# Stepwise mutation of a minibinder against a heavy metal-associated domain

The target is a heavy metal-associated domain-containing protein from Ferrovibrio sp.

Target sequence: MLRIFVQNMTCGGCEKKIREGLSGIAGVEGVTVDRSQKRVHVVGPATEEEVIEIIKALGFSAEVLPARGSD

Starting binder sequence: SPSKADATYDEMDDLLSKIAKLAPENGQDVAAIAASTDKVFDMPIAERKKALPKLRDDLLALIDKIDNPKVKALKPEAKKLAKKMIEAVEEES

Computed backbone of the complex, before any changes:
Amino acid sequence: MLRIFVQNMTCGGCEKKIREGLSGIAGVEGVTVDRSQKRVHVVGPATEEEVIEIIKALGFSAEVLPARGSD
Amino acid sequence: SPSKADATYDEMDDLLSKIAKLAPENGQDVAAIAASTDKVFDMPIAERKKALPKLRDDLLALIDKIDNPKVKALKPEAKKLAKKMIEAVEEES
């Protein structure tokens, strides 16, 4: 499961644009977009690189969030 | 080192990933629980303590909803993890 931070997800239409763009990809079985947290969760076999590339192509930044409990 | 609460977040992430792999048709339901988990763990400890029982109930309901024996077999692990999450918050509060 991928957690992605999108720093420039600041507009009311940004959530829909990202959600619709990702929902069209093979290997995305679930997606949530939360503007208040600037976070995207992606469930499915789609690769980290594929997801990041699409978010960037939509005009947004994309950074994969690390696990909270790692050293 | 990371807090016990942060370690339970990673255990939750692992559990949700197992469920998604076993039941890909429920990927959107898993993504919803993942988003709720993030919101709960971003709360101050006092608010998190109040929100964790609902997160637990939502996780267990998802497992019960999925008609897959391998997912249902994860229910004891899910119950143990929910208990660990609540105990970790009680120790920090």

All structures and binding outcomes here are computed predictions, and none has been checked by experiment.

## Step 1

Does the binder mutation D42->N sacrifice binding strength?

Prediction: Yes, modelled strength drops, so the starting design remains the parent sequence, the best so far on which each step builds. In binder helix 2, D42 forms salt bridges with target R39 and R68, whereas neutral asparagine only grazes target Q37 and R39. Binder D10 gains contact with target R68, but in this setting that apparently fails to replace the charge pairing.

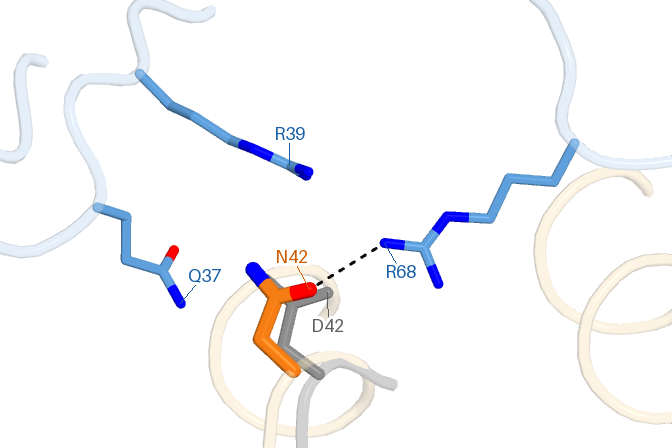
D42->N with the old side chain in gray, the new one in orange, and target Q37, R39 and R68 in blue. These views use one predicted model apiece and draw its polar contacts as dashes; the text counts only contacts that most of the models share.

## Step 2

Is the L16->I variant a better binder, a worse binder, or equivalent?

Prediction: A worse binder in the model. Either side chain rests against target M1 from helix 1, but binder P2 and D10 lose their contacts with target G69. Isoleucine branches closer to the backbone, which may nudge the helix.

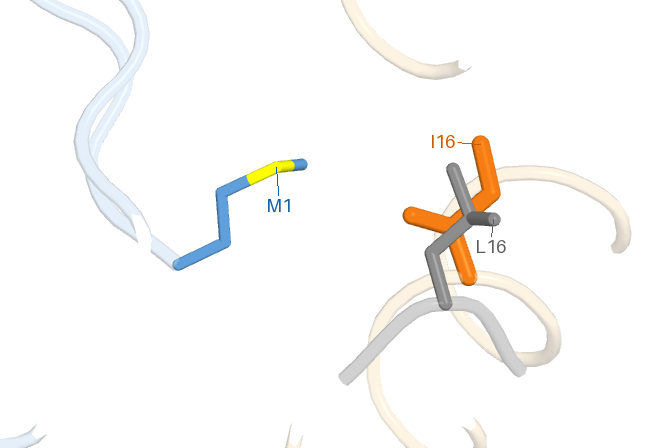
L16->I beside target M1.

## Step 3

Could you tell me how binding shifts, if at all, with E11->Q + A34->E + A51->G?

Prediction: Computed binding shifts sharply downward, and the binder cannot be placed reliably. Of these positions, only A34 in helix 2 had steady contacts, against target M1 and H41. A longer, charged glutamate may not fit there, although this step does not isolate it.

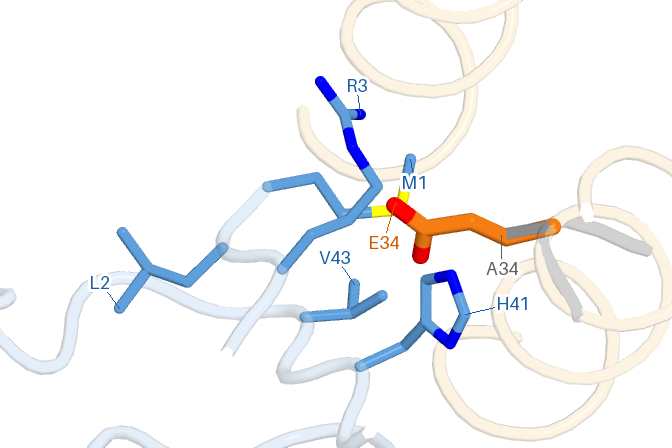
A34->E laid onto the parent's pose, with target M1, L2, R3, H41 and V43.

## Step 4

Should I worry about binding with D13->E + Q28->E + F41->E?

Prediction: Yes, binding is expected to worsen. Binder position 13 gives up its salt bridge with target R3 and merely brushes M1, while binder Y9 also loses hold of R3. Position 28 still lies against target G30 but loses its hydrogen bonds to the backbone of E29 and V31. E41 trades a backbone hydrogen bond to target R68 for a salt bridge. The losses seem to outweigh this and other new contacts, though no single mutation can be blamed.

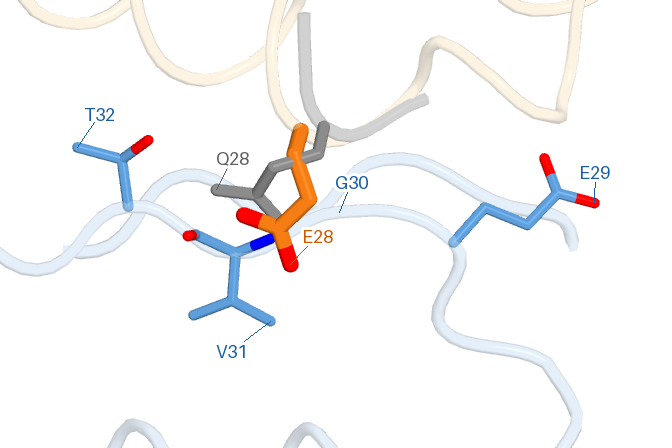
Q28->E with target E29, G30, V31 and T32.

## Step 5

How would you characterise the effect of D10->E + Q28->R + K39->Y on binding?

Prediction: Strongly unfavourable, with no dependable model of the complex. Binder D10 had hydrogen-bonded to the target backbone at R68 and G69, Q28 had held the target strand from E29 to V31, and K39 had only skimmed target D34. Longer side chains at 10 and 28 may upset those precisely spaced bonds.

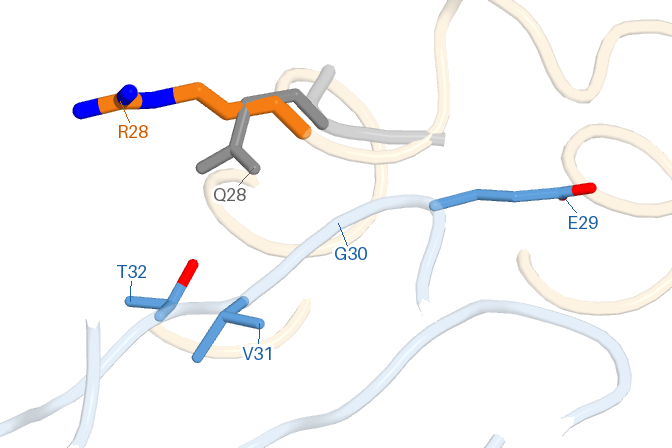
Q28->R with target E29, G30, V31 and T32.

## Step 6

Does D42->K cost binding strength?

Prediction: Yes, predicted strength falls. The salt bridges to target R39 and R68 disappear, and lysine leans on target Q37 with its positive charge near R39. Binder P2 and D10 also let go of target G69. As in step 1, lost charge pairing is a plausible cause, here with repulsion added.

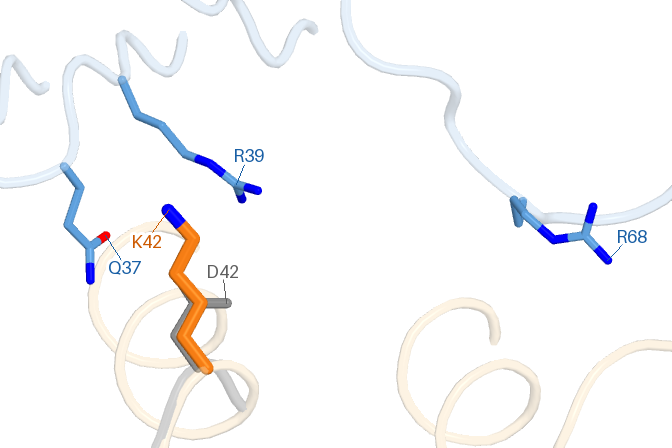
D42->K with target Q37, R39 and R68.

## Step 7

How does K39->E rate: better, worse, or equivalent?

Prediction: Worse, as modelled. Binder K39 in helix 2 makes only glancing contact with target D34, and glutamate puts a negative charge beside that aspartate. Repulsion is the likely explanation, since charges interact even without close packing.

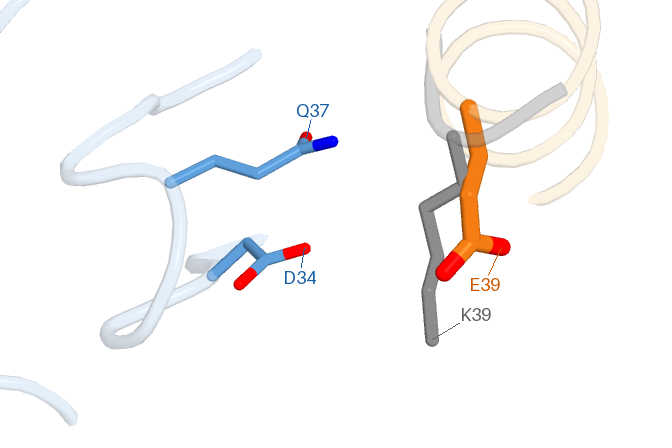
K39->E with target D34 and Q37.

## Step 8

Which way, if any, does binding shift with D6->L + D13->R + Q28->I?

Prediction: It is expected to shift far downward, and no trustworthy bound arrangement emerges. Binder D6 had rested on target R68 and D13 had paired with target R3, so helix 1 loses acids that faced arginines. Isoleucine also cannot reproduce the side-chain hydrogen bond from Q28 to the backbone of target V31. Any of these could contribute.

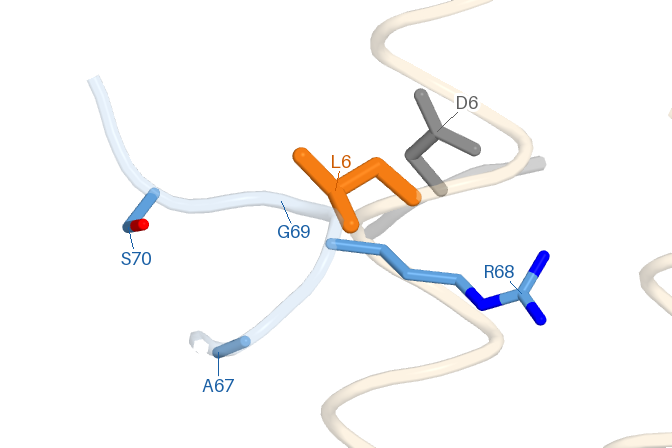
D6->L laid onto the parent's pose, with target A67, R68, G69 and S70.

## Step 9

Should I worry about binding with A32->D + D42->N + I45->A?

Prediction: No, binding is predicted to improve, and this variant becomes the parent sequence. N42 replaces the salt bridges to target R39 and R68 with hydrogen bonds to Q37 and R68, while binder D10 settles against target A67 and R68. Position 32 still only grazes target T32, and position 45 in helix 3 has no steady contact in either form. Because D42->N alone was unfavourable, one or both companions presumably matter, but their own contacts do not explain how.

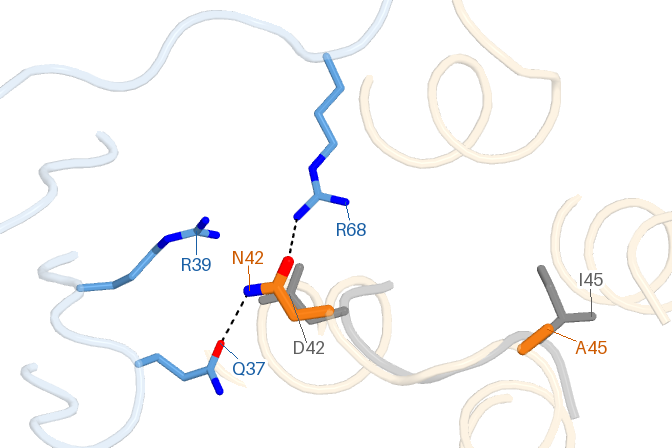
D42->N and I45->A with target Q37, R39 and R68.

## Step 10

What effect does P24->H + G27->Y + Q28->I have on binding?

Prediction: A very unfavourable one, leaving the modelled placement uncertain. Binder P24, in a loop, had lightly touched target E29, and G27 in helix 2 had just reached target E29, G30 and V43. Tyrosine may crowd this close approach, and isoleucine lacks the amide with which Q28 bonds to target V31. Their effects cannot be separated here.

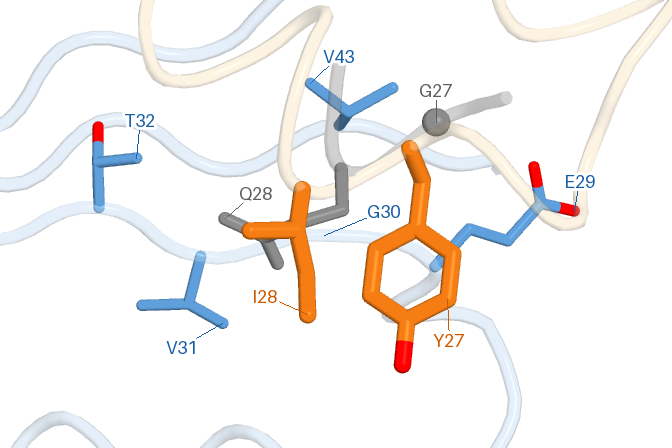
G27->Y and Q28->I with target E29, G30, V31, T32 and V43.

## Step 11

Does E90->L sacrifice binding strength?

Prediction: Yes, computed strength declines. Neither side chain at this helix 4 position makes steady contact with the target. Elsewhere, binder N42 loses its hydrogen bonds to target Q37 and R68, while binder D6 gains a salt bridge with R68 and D38 packs against target R39. The contacts do not reveal why a distant mutation does this.

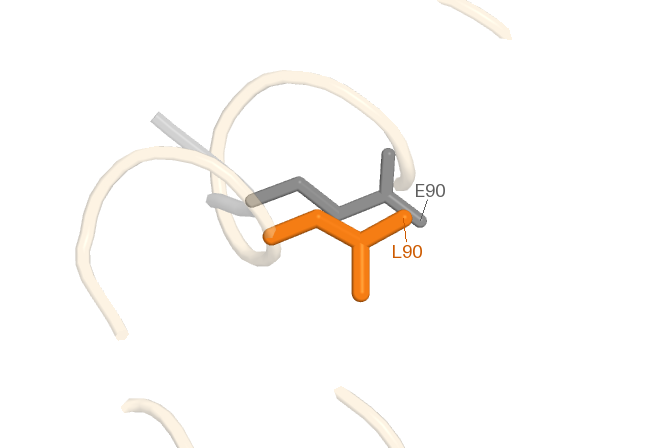
E90->L, with no target residue near enough to draw.

## Step 12

Is E11->Q + R48->K + A51->G better, worse, or equivalent?

Prediction: About equivalent in the model, so the parent sequence stays. None of these positions in helices 1 and 3 steadily engages the target, before or after. Tolerance of E11->Q and A51->G here points to A34->E as the problem in step 3, although the backgrounds differ.

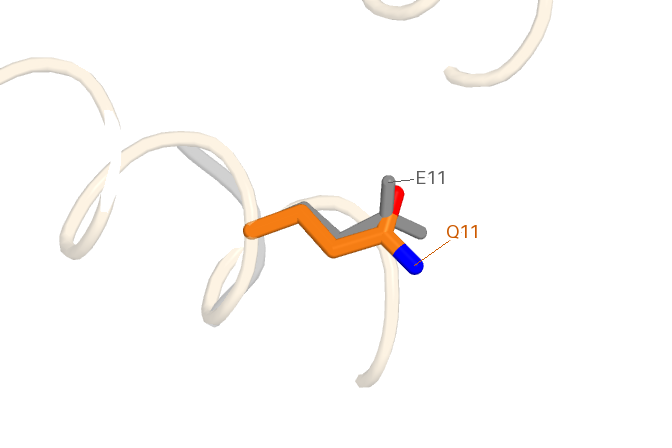
E11->Q, with no target residue near enough to draw.

## Step 13

Can you tell me whether binding shifts with Y9->L + S17->A + G27->T?

Prediction: Modelled binding shifts steeply downward, with no convincing docked position. Binder Y9 had hydrogen-bonded to target R3 and lain against R3 and R68, while S17 had brushed target M1. As in step 10, G27 gains a side chain near target E29, G30 and V43. Crowding there is a reasonable suspicion, but neither step tests it alone.

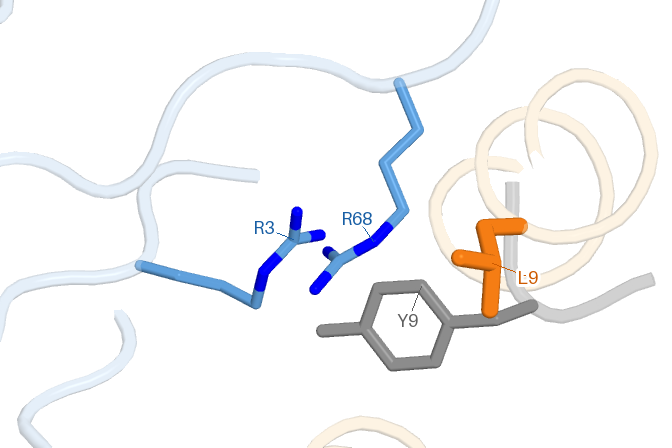
Y9->L with target R3 and R68.

## Step 14

Should I worry about binding with Y9->A?

Prediction: No, predicted binding improves greatly, and the mutation joins the parent sequence. Alanine gives up tyrosine's contacts with target R3, stays against R68 and hydrogen-bonds to it through the binder backbone. Binder D10 and D13 gain salt bridges with R68, and A31 reaches target V43, although N42 loses its bond to R68. Removing the ring probably lets this arginine settle among the acids of helix 1. Losing tyrosine is therefore unlikely, by itself, to explain step 13.

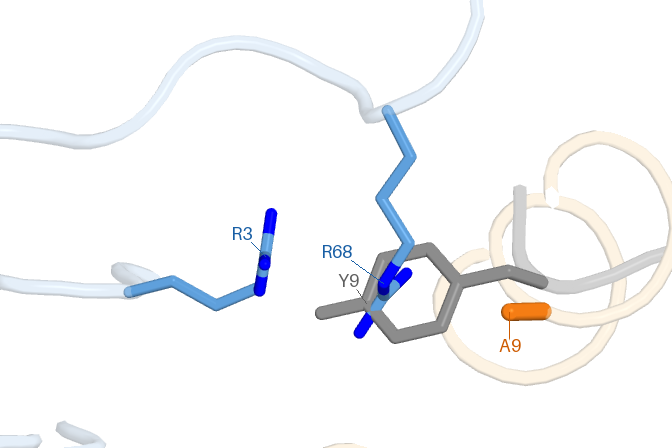
Y9->A with target R3 and R68.

## Step 15

How would you characterise the effect of Q28->W?

Prediction: Unfavourable, as computed binding suffers. Tryptophan spreads across target S23, E29, G30 and V31 and keeps the backbone pairing with E29, but the side-chain hydrogen bond moves from the backbone of V31 to that of E29. Binder A31 and D32 gain bonds to target T32, while A31 leaves target V43. The broader contact may come at the price of a less well seated helix 2.

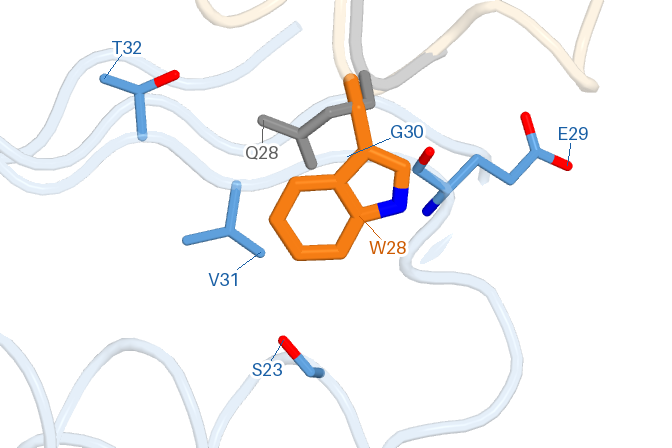
Q28->W with target S23, E29, G30, V31 and T32.

## Step 16

Does Q28->V + A35->N + K39->L give up binding strength?

Prediction: Yes, binding is expected to weaken. Valine loses the hydrogen bonds to target E29 and V31 and only skims that strand. N35 keeps alanine's contacts with target T32 and H41 and adds hydrogen bonds to D34 and Q37. L39 stays against target Q37 and adds a backbone bond to it. Binder A31 again leaves target V43. The new bonds may fail to offset the loss at position 28, though the mutations are not tested separately.

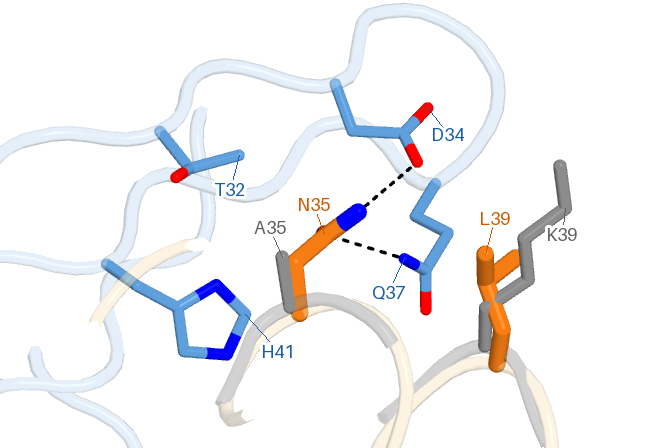
A35->N and K39->L with target T32, D34, Q37 and H41.

## Step 17

Does A9->Y + D10->N + A31->W make a better, worse, or equivalent binder?

Prediction: A far worse one in the model, with no reliable bound structure. Tyrosine reverses the favourable mutation beside target R68, and asparagine removes the charge that paired D10 with that arginine. Tryptophan adds bulk where A31 fitted against target G30, V31 and V43. Each could plausibly contribute.

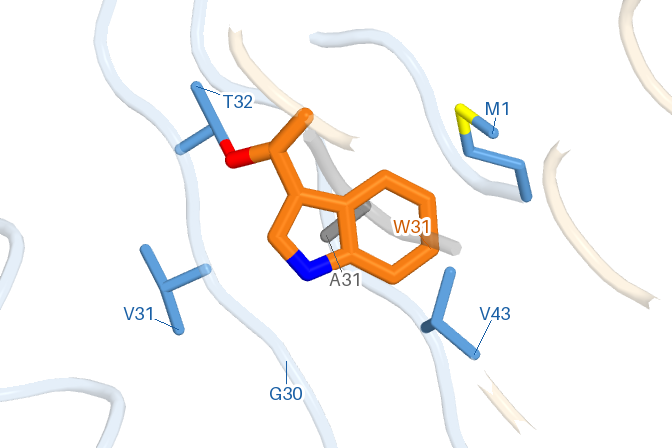
A31->W with target M1, G30, V31, T32 and V43.

## The resulting design

The best design is the parent sequence from step 14. It carries Y9->A + A32->D + D42->N + I45->A and is predicted to bind far better than the start, with a confidently modelled interface.

Final binder sequence: SPSKADATADEMDDLLSKIAKLAPENGQDVADIAASTDKVFNMPAAERKKALPKLRDDLLALIDKIDNPKVKALKPEAKKLAKKMIEAVEEES

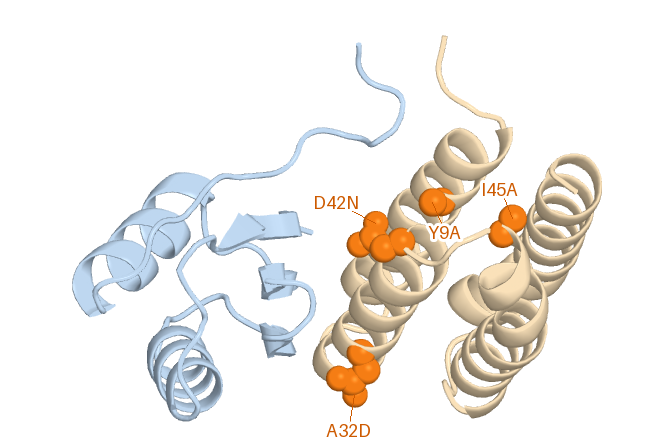
The final complex, with the target pale blue, the binder pale orange and side chains that differ from the start as orange spheres.

## What does this target want from a binder?

The predictions favour acidic side chains around the target's arginines, with room for R68 to approach. On binder helix 1, alanine at position 9 is the clearest single gain. D10 and D13 form salt bridges with target R68, D6 rests against it, and D10 also bonds to the target backbone at R68 and G69. On helix 2, D38 pairs with target R3, R39 and R68 and hydrogen-bonds to H41, though no mutation tests its importance.

Against the target's strands, the predictions favour glutamine at binder position 28, bonding to the backbone of target E29 and V31, followed by compact nonpolar residues: V30, A31, A34 and A35. Every variant replacing Q28 fares worse, though only tryptophan is tried alone.

The models suggest avoiding bulk at binder G27, A31 and A34, on evidence from combined mutations only. They also disfavour like charges, such as glutamate at 39 near target D34 or lysine at 42 near target R39, along with L16->I and the distant E90->L. Asparagine at 42 appears in an improved design only alongside A32->D and I45->A, so it should not be copied on its own.